Fitting a nanobody to an isochorismatase-like protein

The target was an isochorismatase-like domain-containing protein from Bacillales, possibly one domain of a longer chain. The binder was a 124-residue nanobody.

Target sequence: MIRKTALLIIDAQVGIIEGQLGPVFQPSTLVQTLKKVREDAYSKGIPVLYVQDADVGEVGSDDFAIHPEIAPLPSETVIQKLATDSFHGTDLHEKLQALGINHLVITGCKTEYCIDSACRKATTLGYDVTLVKDGHSTSDNQVLSAEQIIAHHNTCLHGLGNIEPFILVRESTEDIFAPTHDSYR

Starting nanobody: QVQLVESGGGSVQAGGSLRLSCAASGSTSSLLIMAWFRQAPGKGREGVAVILADGTKYDAVKGRFTISQDNAKNTLYLQMNSLKPEDTAMYYCAAGSRKSAHGYGVGGRSIDYWGQGTQVTVSS

Folding the sequences together gives this model.
């Protein structure tokens, strides 16, 4: 099977990353990682798709905008969603199928919400997933620090799958657009 | 059903203080989120402060605004100190029974109930 990869950047919006009501853990570090991963994707001809949560500020507001340092190119797909699940009520799956994608590299916010949901749903839809270990973040909650949530999800999601499709968690510094899933089958 | 009624708005000189109140009535035991939003002229509505049912709170104007709650009176408060002209806006009490898609109520989709708003005007 020929593996075709896309990079998915989920909810990397100003109102989430640097939001006054609860910025993510290490917001500047996250943005620099996303910028590096995106530039690596460009150098390898990997399509980049964005998901934008329409409930992060009003559409057109500063909070709603994708972070300026990683703003999409005019030709790049940006999908607006209302649900936690990036596939629910959107044409994301259809757009990925039209590109022949069968491997997703997933980044963005928030670790235990839209990232968790996208990783799990993608394996249900038949995608192998690479979650970028240092390419997602979240905020503290009443029970756990953001750092604990991130580490927990990296451990929990690594190897998790739906029979054949599964998730590998890999560092941004690896060759993440070259999937290694077949080495584990 | 839940009804929210704000009070405490008004005009104040820069550097002054106001305390906004929001009286909640009806089926309030199902609420997971209470919040203050504001909307300045020509701007979108933005979250100012959030308090969750477990007592977790987030404030957009750190050090100047404080959200608090009196459960015995079903009343939400916003203490606003060191007011500046850019704080001029219509302030809305908001409440919801579910989380937003991204966990905390930055937008309005997790909000099921809105008050009518109370105007805060800060003159220089």
């Amino acid at each position: 099977m020929i593996r075709k990869t896309a990079l998915l950047i989920i909810d990397a919006q100003v109102g989430i990353i640097e939001g006054q009501l609860g910025p993510v853990f290490q917001p500047s570090t996250l943005v620099q990682t996303l910028k590096k991963v995106r530039e690596d994707a460009y150098s390898k001809g990997i399509p980049v798709l964005y998901v934008q949560d329409a409930d992060v500020g009003e559409v057109g507001s500063d909070d709603f905008a994708i972070h300026p340092e990683i703003a999409p190119l005019p030709s790049e797909t940006v999908i607006q969603k209302l649900a936690t699940d990036s596939f629910h009520g959107t044409d994301l799956h259809e757009k990925l199928q039209a590109l022949g994608i069968n491997h997703l590299v997933i980044t963005g916010c928030k670790t235990e919400y839209c990232i968790d949901s996208a990783c799990r749903k993608a394996t249900t839809l038949g995608y192998d997933v690479t979650l970028v270990k240092d390419g997602h973040s979240t905020s503290d909650n009443q029970v756990l620090s953001a750092e604990q949530i991130i580490a927990h999800h990296n451990t929990c999601l690594h190897g998790l799958g739906n029979i054949e499709p599964f998730i590998l968690v890999r560092e941004s510094t690896e060759d993440i657009f070259a999937p290694t899933h077949d080495s584990y089958r | 059903q839940v009804q929210l009624v704000e009070s405490g708005g008004g005009s104040v000189q820069a550097g002054g203080s106001l305390r906004l109140s929001c009286a909640a009535s009806g089926s309030t035991s199902s609420l997971l989120i209470m919040a203050w939003f504001r909307q300045a002229p020509g701007k979108g509505r933005e979250g100012v402060a959030v308090i969750l049912a477990d007592g977790t709170k987030y404030d957009a104007v750190k050090g100047r605004f404080t959200i608090s709650q009196d459960n015995a009176k079903n009343t939400l408060y916003l203490q606003m100190n060191s007011l500046k002209p850019e704080d001029t806006a219509m302030y809305y009490c908001a409440a919801g029974s579910r989380k937003s898609a991204h966990g905390y109520g930055v937008g309005g989709r997790s909000i099921d109930y809105w008050g009518q708003g109370t105007q805060v005007t800060v003159s220089s």

The site consisted mostly of target loops, including an acidic stretch from Asp53 to Glu58. The nanobody's third binding loop, CDR3, met that stretch and the target's Ile16, Leu82 to Thr84 and Tyr113, while CDR2 reached the target's Leu21 and Gln142. Numbering is sequential along each chain, not an antibody scheme.

All structures and effects on binding were computed, not measured. Each mutant was built on the best nanobody so far, called the reference.

The first mutant combined p.Gly103Val, p.Gly105Val, p.Gly107Tyr and p.Arg109Ile. Gly103 and Gly107 had grazed the target's Tyr113 and Asp55 respectively, Gly105 had no lasting partner, and Arg109 had leaned on the target's Asp55 and Leu82. With these mutations, the complex was predicted to be less stable. No reliable pose emerged, perhaps because CDR3 needed some of those glycines to bend.

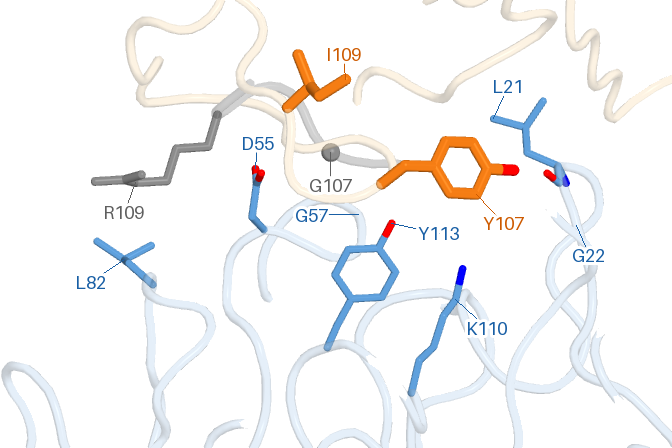
Positions of p.Arg109Ile and p.Gly107Tyr on the reference pose near target Asp55, Gly57 and Leu82, with old side chains gray, new ones orange and target residues blue. Here and below, any dashes link polar atoms that lie close in one sampled model; the text counts only contacts that most of the models share.

Next came p.Asp54Ser and p.Val106Ile. Asp54 had rested against the target's Gln142, while Val106 had no regular contact. Following these mutations, predicted binding was reduced. The binder's placement became uncertain, and the contacts did not reveal why.

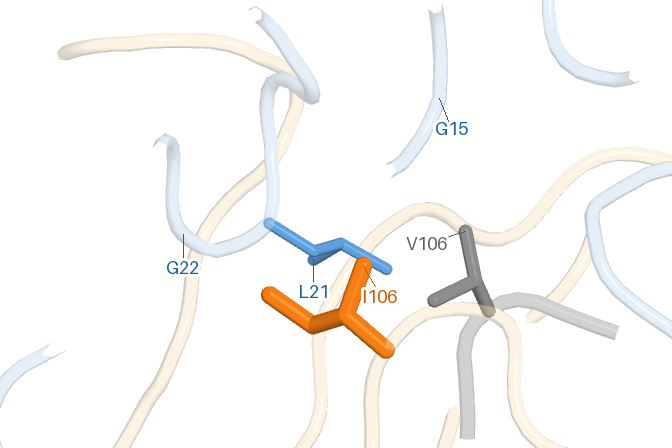
The p.Val106Ile mutation laid onto the reference pose, near target Gly15, Leu21 and Gly22.

In the mutant with p.Ile33Gln and p.Gly108Pro, Ile33 had made no steady contact, and Gly108 had hydrogen-bonded through its backbone to the target's Asp55. The modelled hold on the target tightened, making this the reference. Pro108 traded that bond for packing against the target's Asp55 and Gly57. Proline may have steadied the loop, although Gln33, still without a partner, could have helped indirectly.

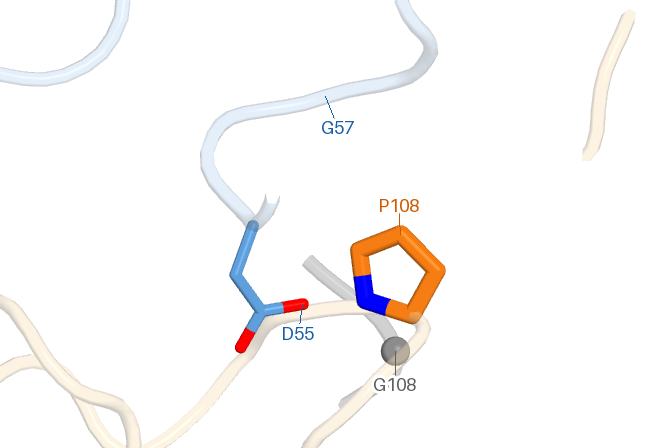
The p.Gly108Pro mutation beside target Asp55 and Gly57.

Another mutant carried p.Gly55Leu, p.Thr56His, p.His102Leu and p.Arg109Met. Gly55 and Thr56 had brushed the target's Gln142. His102 had nestled among the target's Ile16, Asp53 and Val56, bonding to the Asp55 backbone, and Arg109 had lain against target Ala54, Asp55 and Leu82. The resulting complex was expected to be less stable. Met109 kept arginine's contacts, but Leu55 and His56 found no partners, and Leu102 could not supply histidine's hydrogen bond, a possible cost in such polar surroundings.

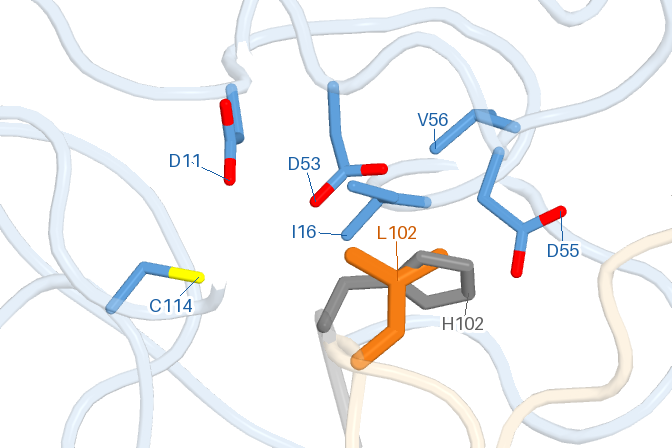
The p.His102Leu mutation among target Ile16, Asp53, Asp55 and Val56.

Then came p.Asp59Gly, p.Gly107Asp and p.Pro108Val. Asp59 had skimmed the target's Gln20 and Leu21, while Gly107 and Pro108 had adjoined its Asp55. Predicted binding was sharply reduced, with no dependable pose. A new carboxylate beside the target's acidic loop may have been repelled, and losing proline may have relaxed CDR3.

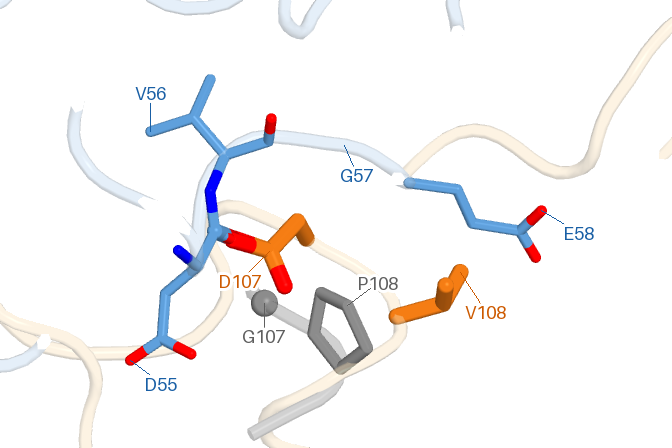
The p.Gly107Asp and p.Pro108Val mutations on the reference pose, along target Asp55 to Glu58.

The pair p.Asp54Asn and p.Pro108Lys replaced an aspartate whose backbone bonded to the target's Gln142 and the proline lying against its Asp55 and Gly57. The computed hold loosened. Asn54 still bonded to Gln142, and Lys108 formed a salt bridge with the target's Glu58, but the binder's His102 and Tyr104 lost hydrogen bonds. Loop shape may have mattered more than an added charge pair.

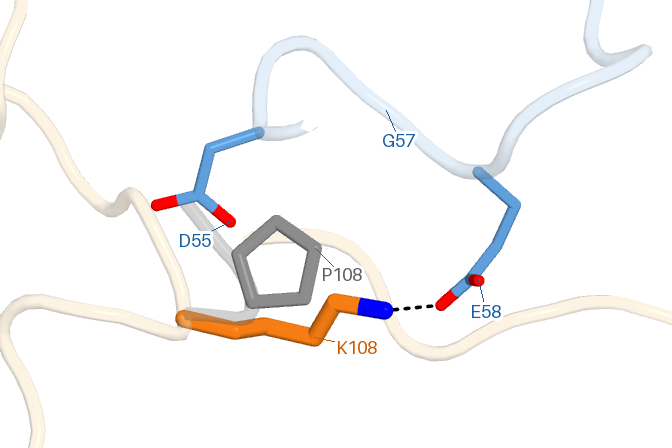
The p.Pro108Lys mutation near target Asp55, Gly57 and Glu58.

A further mutant joined p.Asp59Tyr, p.His102Met and p.Ser110Lys. Asp59 and Ser110 had only light contacts, with the target's Gln20 and Leu21 and its Asp55 respectively, whereas His102 had filled the pocket by target Ile16 and Asp53. The complex was predicted to be far less stable. It had no trustworthy pose, possibly because position 102 lost its polar ring or the other replacements were too bulky.

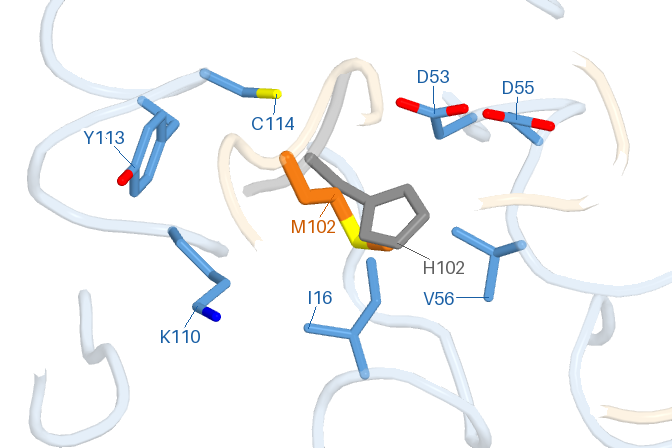
The p.His102Met mutation on the reference pose, surrounded by target Ile16, Asp53, Val56 and Cys114.

With p.Gly55Leu and p.Lys99Ala, the binder gave up a glycine grazing the target's Gln142 and a lysine hydrogen-bonded to its Tyr113. Modelled binding was essentially unaltered, so the reference stayed. Neither new residue held a contact, and the binder's Tyr104 gained a backbone bond to the target's Lys110. The Tyr113 bond therefore seemed dispensable.

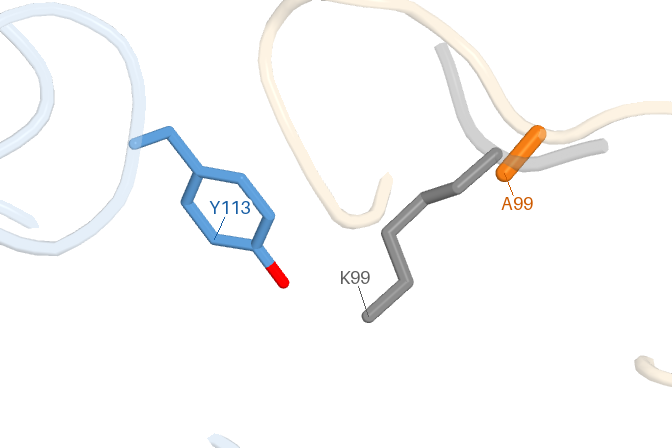
The p.Lys99Ala mutation opposite target Tyr113.

The next set was p.Thr56Gln, p.His102Asn, p.Tyr104Leu and p.Pro108His. Thr56 had brushed the target's Gln142, His102 and Pro108 had flanked its Asp55, and Tyr104 had bonded to its Ile16, Gly22 and Ser139. The predicted hold was about unchanged, and the set was not kept. On the target, Gln56 met Gln142, Asn102 bonded to Asp53, Leu104 touched Ile16 and Val56, and the His108 backbone bonded to Asp55. These contacts may have offset those lost.

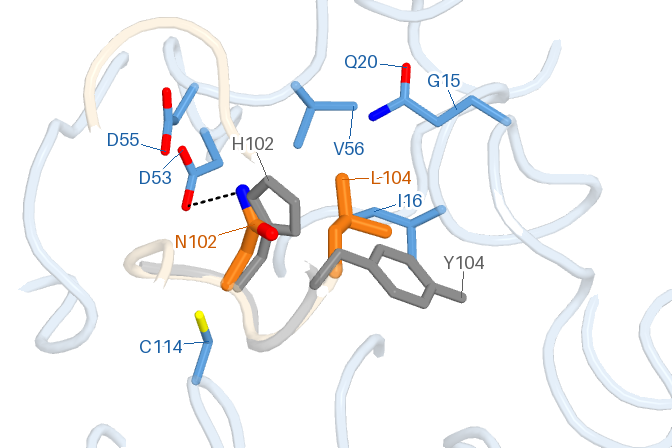
The p.His102Asn and p.Tyr104Leu mutations near target Ile16, Asp53 and Val56.

Another mutant grouped p.Gly103Ile, p.Tyr104Leu and p.Gly107Glu. Gly103 had skimmed the target's Lys110 and Tyr113, Gly107 its Asp55, and Tyr104 had made the bonds just described. The complex was computed to be much less stable, and its arrangement was unresolved. Since Leu104 had been tolerated in other company, suspicion fell on the glycine replacements.

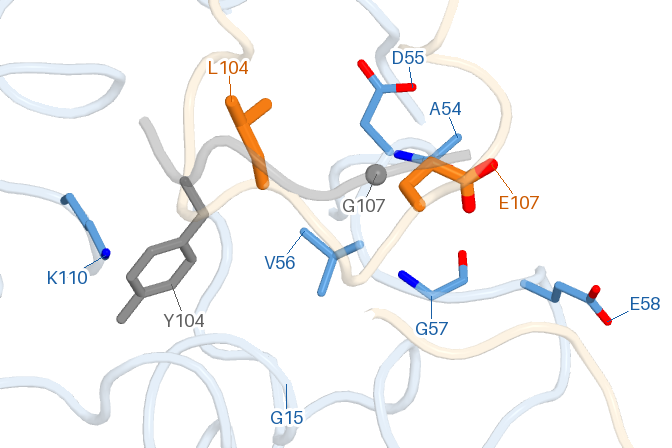
The p.Tyr104Leu and p.Gly107Glu mutations on the reference pose, near target Asp55, Val56 and Lys110.

Then p.Ala101Ser was paired with p.Arg109Ile. Ala101 had touched the target's Ala83 and Thr84, and Arg109 its Ala54, Asp55 and Leu82. Predicted binding was enhanced, and this became the reference. Ser101 added hydrogen bonds to the target's Asp53 and Asp55, which plausibly helped. Ile109 preserved arginine's packing and backbone bond, suggesting that no positive charge was needed there.

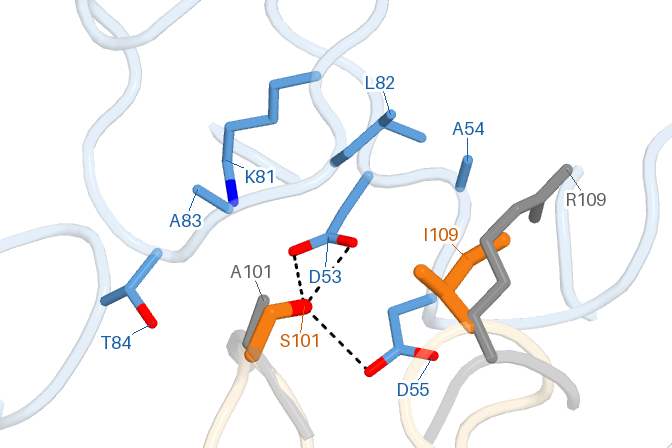
The p.Ala101Ser and p.Arg109Ile mutations between target Asp53 to Asp55 and Leu82 to Thr84.

The mutations p.Lys57Arg and p.Lys99Arg changed one lysine without a steady partner and another resting on the target's Tyr113. The expected hold stayed about the same, and neither was retained at this step. Arg57 remained unengaged and Arg99 hydrogen-bonded to Tyr113, again suggesting that this contact counted for little.

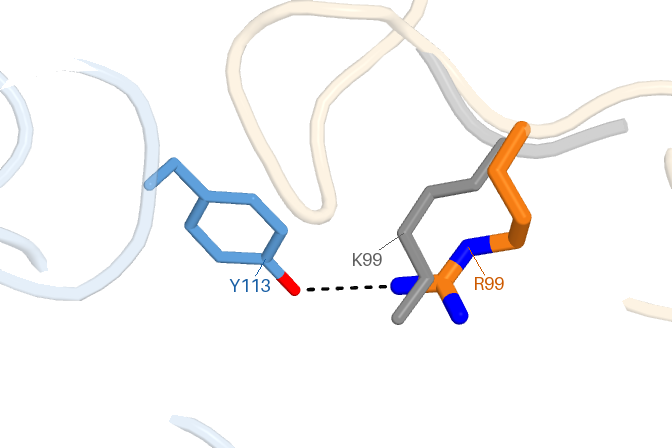
The p.Lys99Arg mutation beside target Tyr113.

Next were p.Thr56Asn and p.Ser110Trp. Thr56 had hydrogen-bonded to the target's Gln142, and Ser110 to its Asp55 through both backbone and side chain. The complex was predicted to be less stable. Asn56 merely rested on Gln142, and Trp110 hardly reached Asp55. Both hydroxyls had probably been useful.

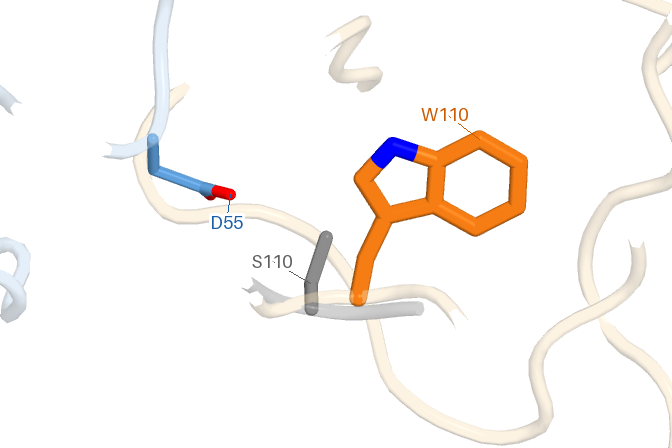
The p.Ser110Trp mutation next to target Asp55.

The combination p.Leu32Ala, p.Lys57Arg, p.Gly96Ser and p.Gly105Ala altered residues with no consistent target contact. Following these mutations, computed binding was enhanced, giving a new reference. Only Ala105 reached the target, grazing Leu21, while the binder's Thr56 and Tyr58 gained bonds to the target backbone at Gln142 and Asp140. The benefit was presumably indirect, through loop conformation.

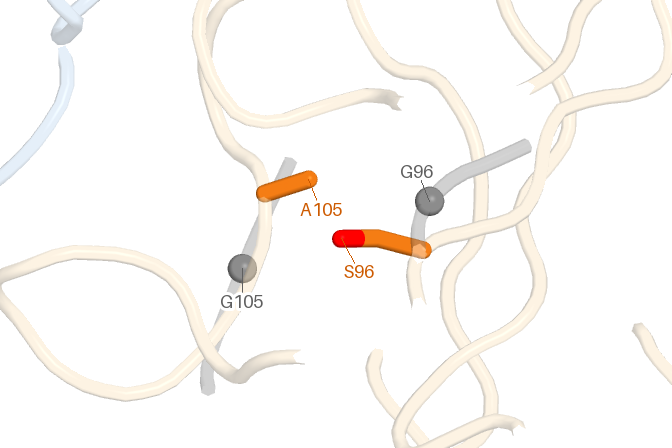
The p.Gly105Ala and p.Gly96Ser mutations, with no target residue close enough to be drawn.

In the mutant with p.Ser97Arg, p.Lys99Arg and p.Ser101Asp, Ser97 had lacked a partner, Lys99 had skimmed the target's Tyr113, and Ser101 had bonded to its Asp53 and Thr84. The modelled hold tightened, and all three were kept. Neither arginine made a firm contact. Asp101 added a bond to the target's Thr84 backbone but sat near the like-charged Asp53. New links from the binder's Arg45 to target Glu58 and from Val106 to target Gly57 may have outweighed that repulsion.

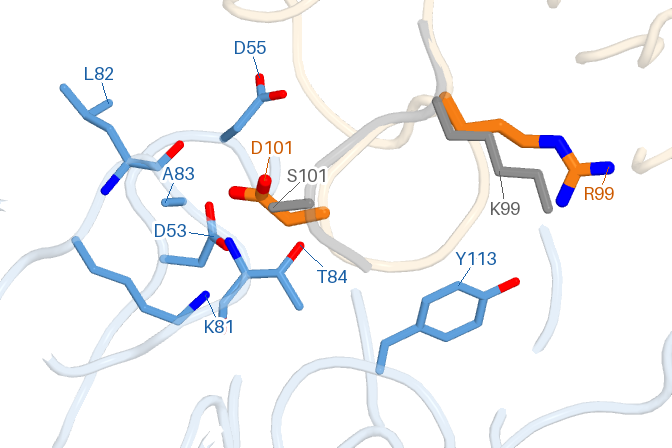
The p.Ser101Asp and p.Lys99Arg mutations near target Asp53, Thr84 and Tyr113.

That mutant was the best overall, with a confidently modelled interface and far better predicted binding than the start.

Final nanobody: QVQLVESGGGSVQAGGSLRLSCAASGSTSSLAQMAWFRQAPGKGREGVAVILADGTRYDAVKGRFTISQDNAKNTLYLQMNSLKPEDTAMYYCAASRRRSDHGYAVGPISIDYWGQGTQVTVSS

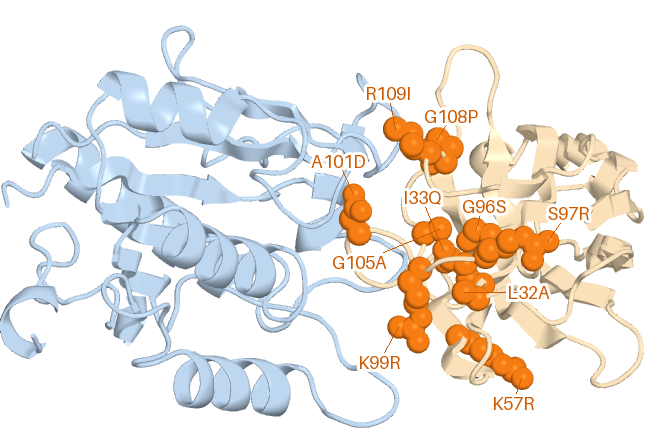
The whole final complex, with the target pale blue, the binder pale orange and side chains that differ from the start as orange spheres.

The predictions favored a CDR3 that followed the target's Asp55 to Gly57 with backbone hydrogen bonds from binder positions 106, 107, 109 and 110. They favored proline at 108, a side chain able to pack against target Leu82 at 109, and serine at 110. Position 101 suited a small polar residue facing target Thr84, and 102 a hydrogen-bonding one, with histidine finally reaching target Asp11, Ile16 and Cys114. Outside CDR3, the binder's Thr56 held target Gln142, Tyr58 and Ala60 covered target Leu21, and Arg45 paired with target Glu58.

Because mutations came in groups, the warnings remain inferences. The predictions argued against replacing the binder's Gly103 or Gly107, especially with an acid at 107, against purely hydrophobic residues at 102, and against bulk at 110.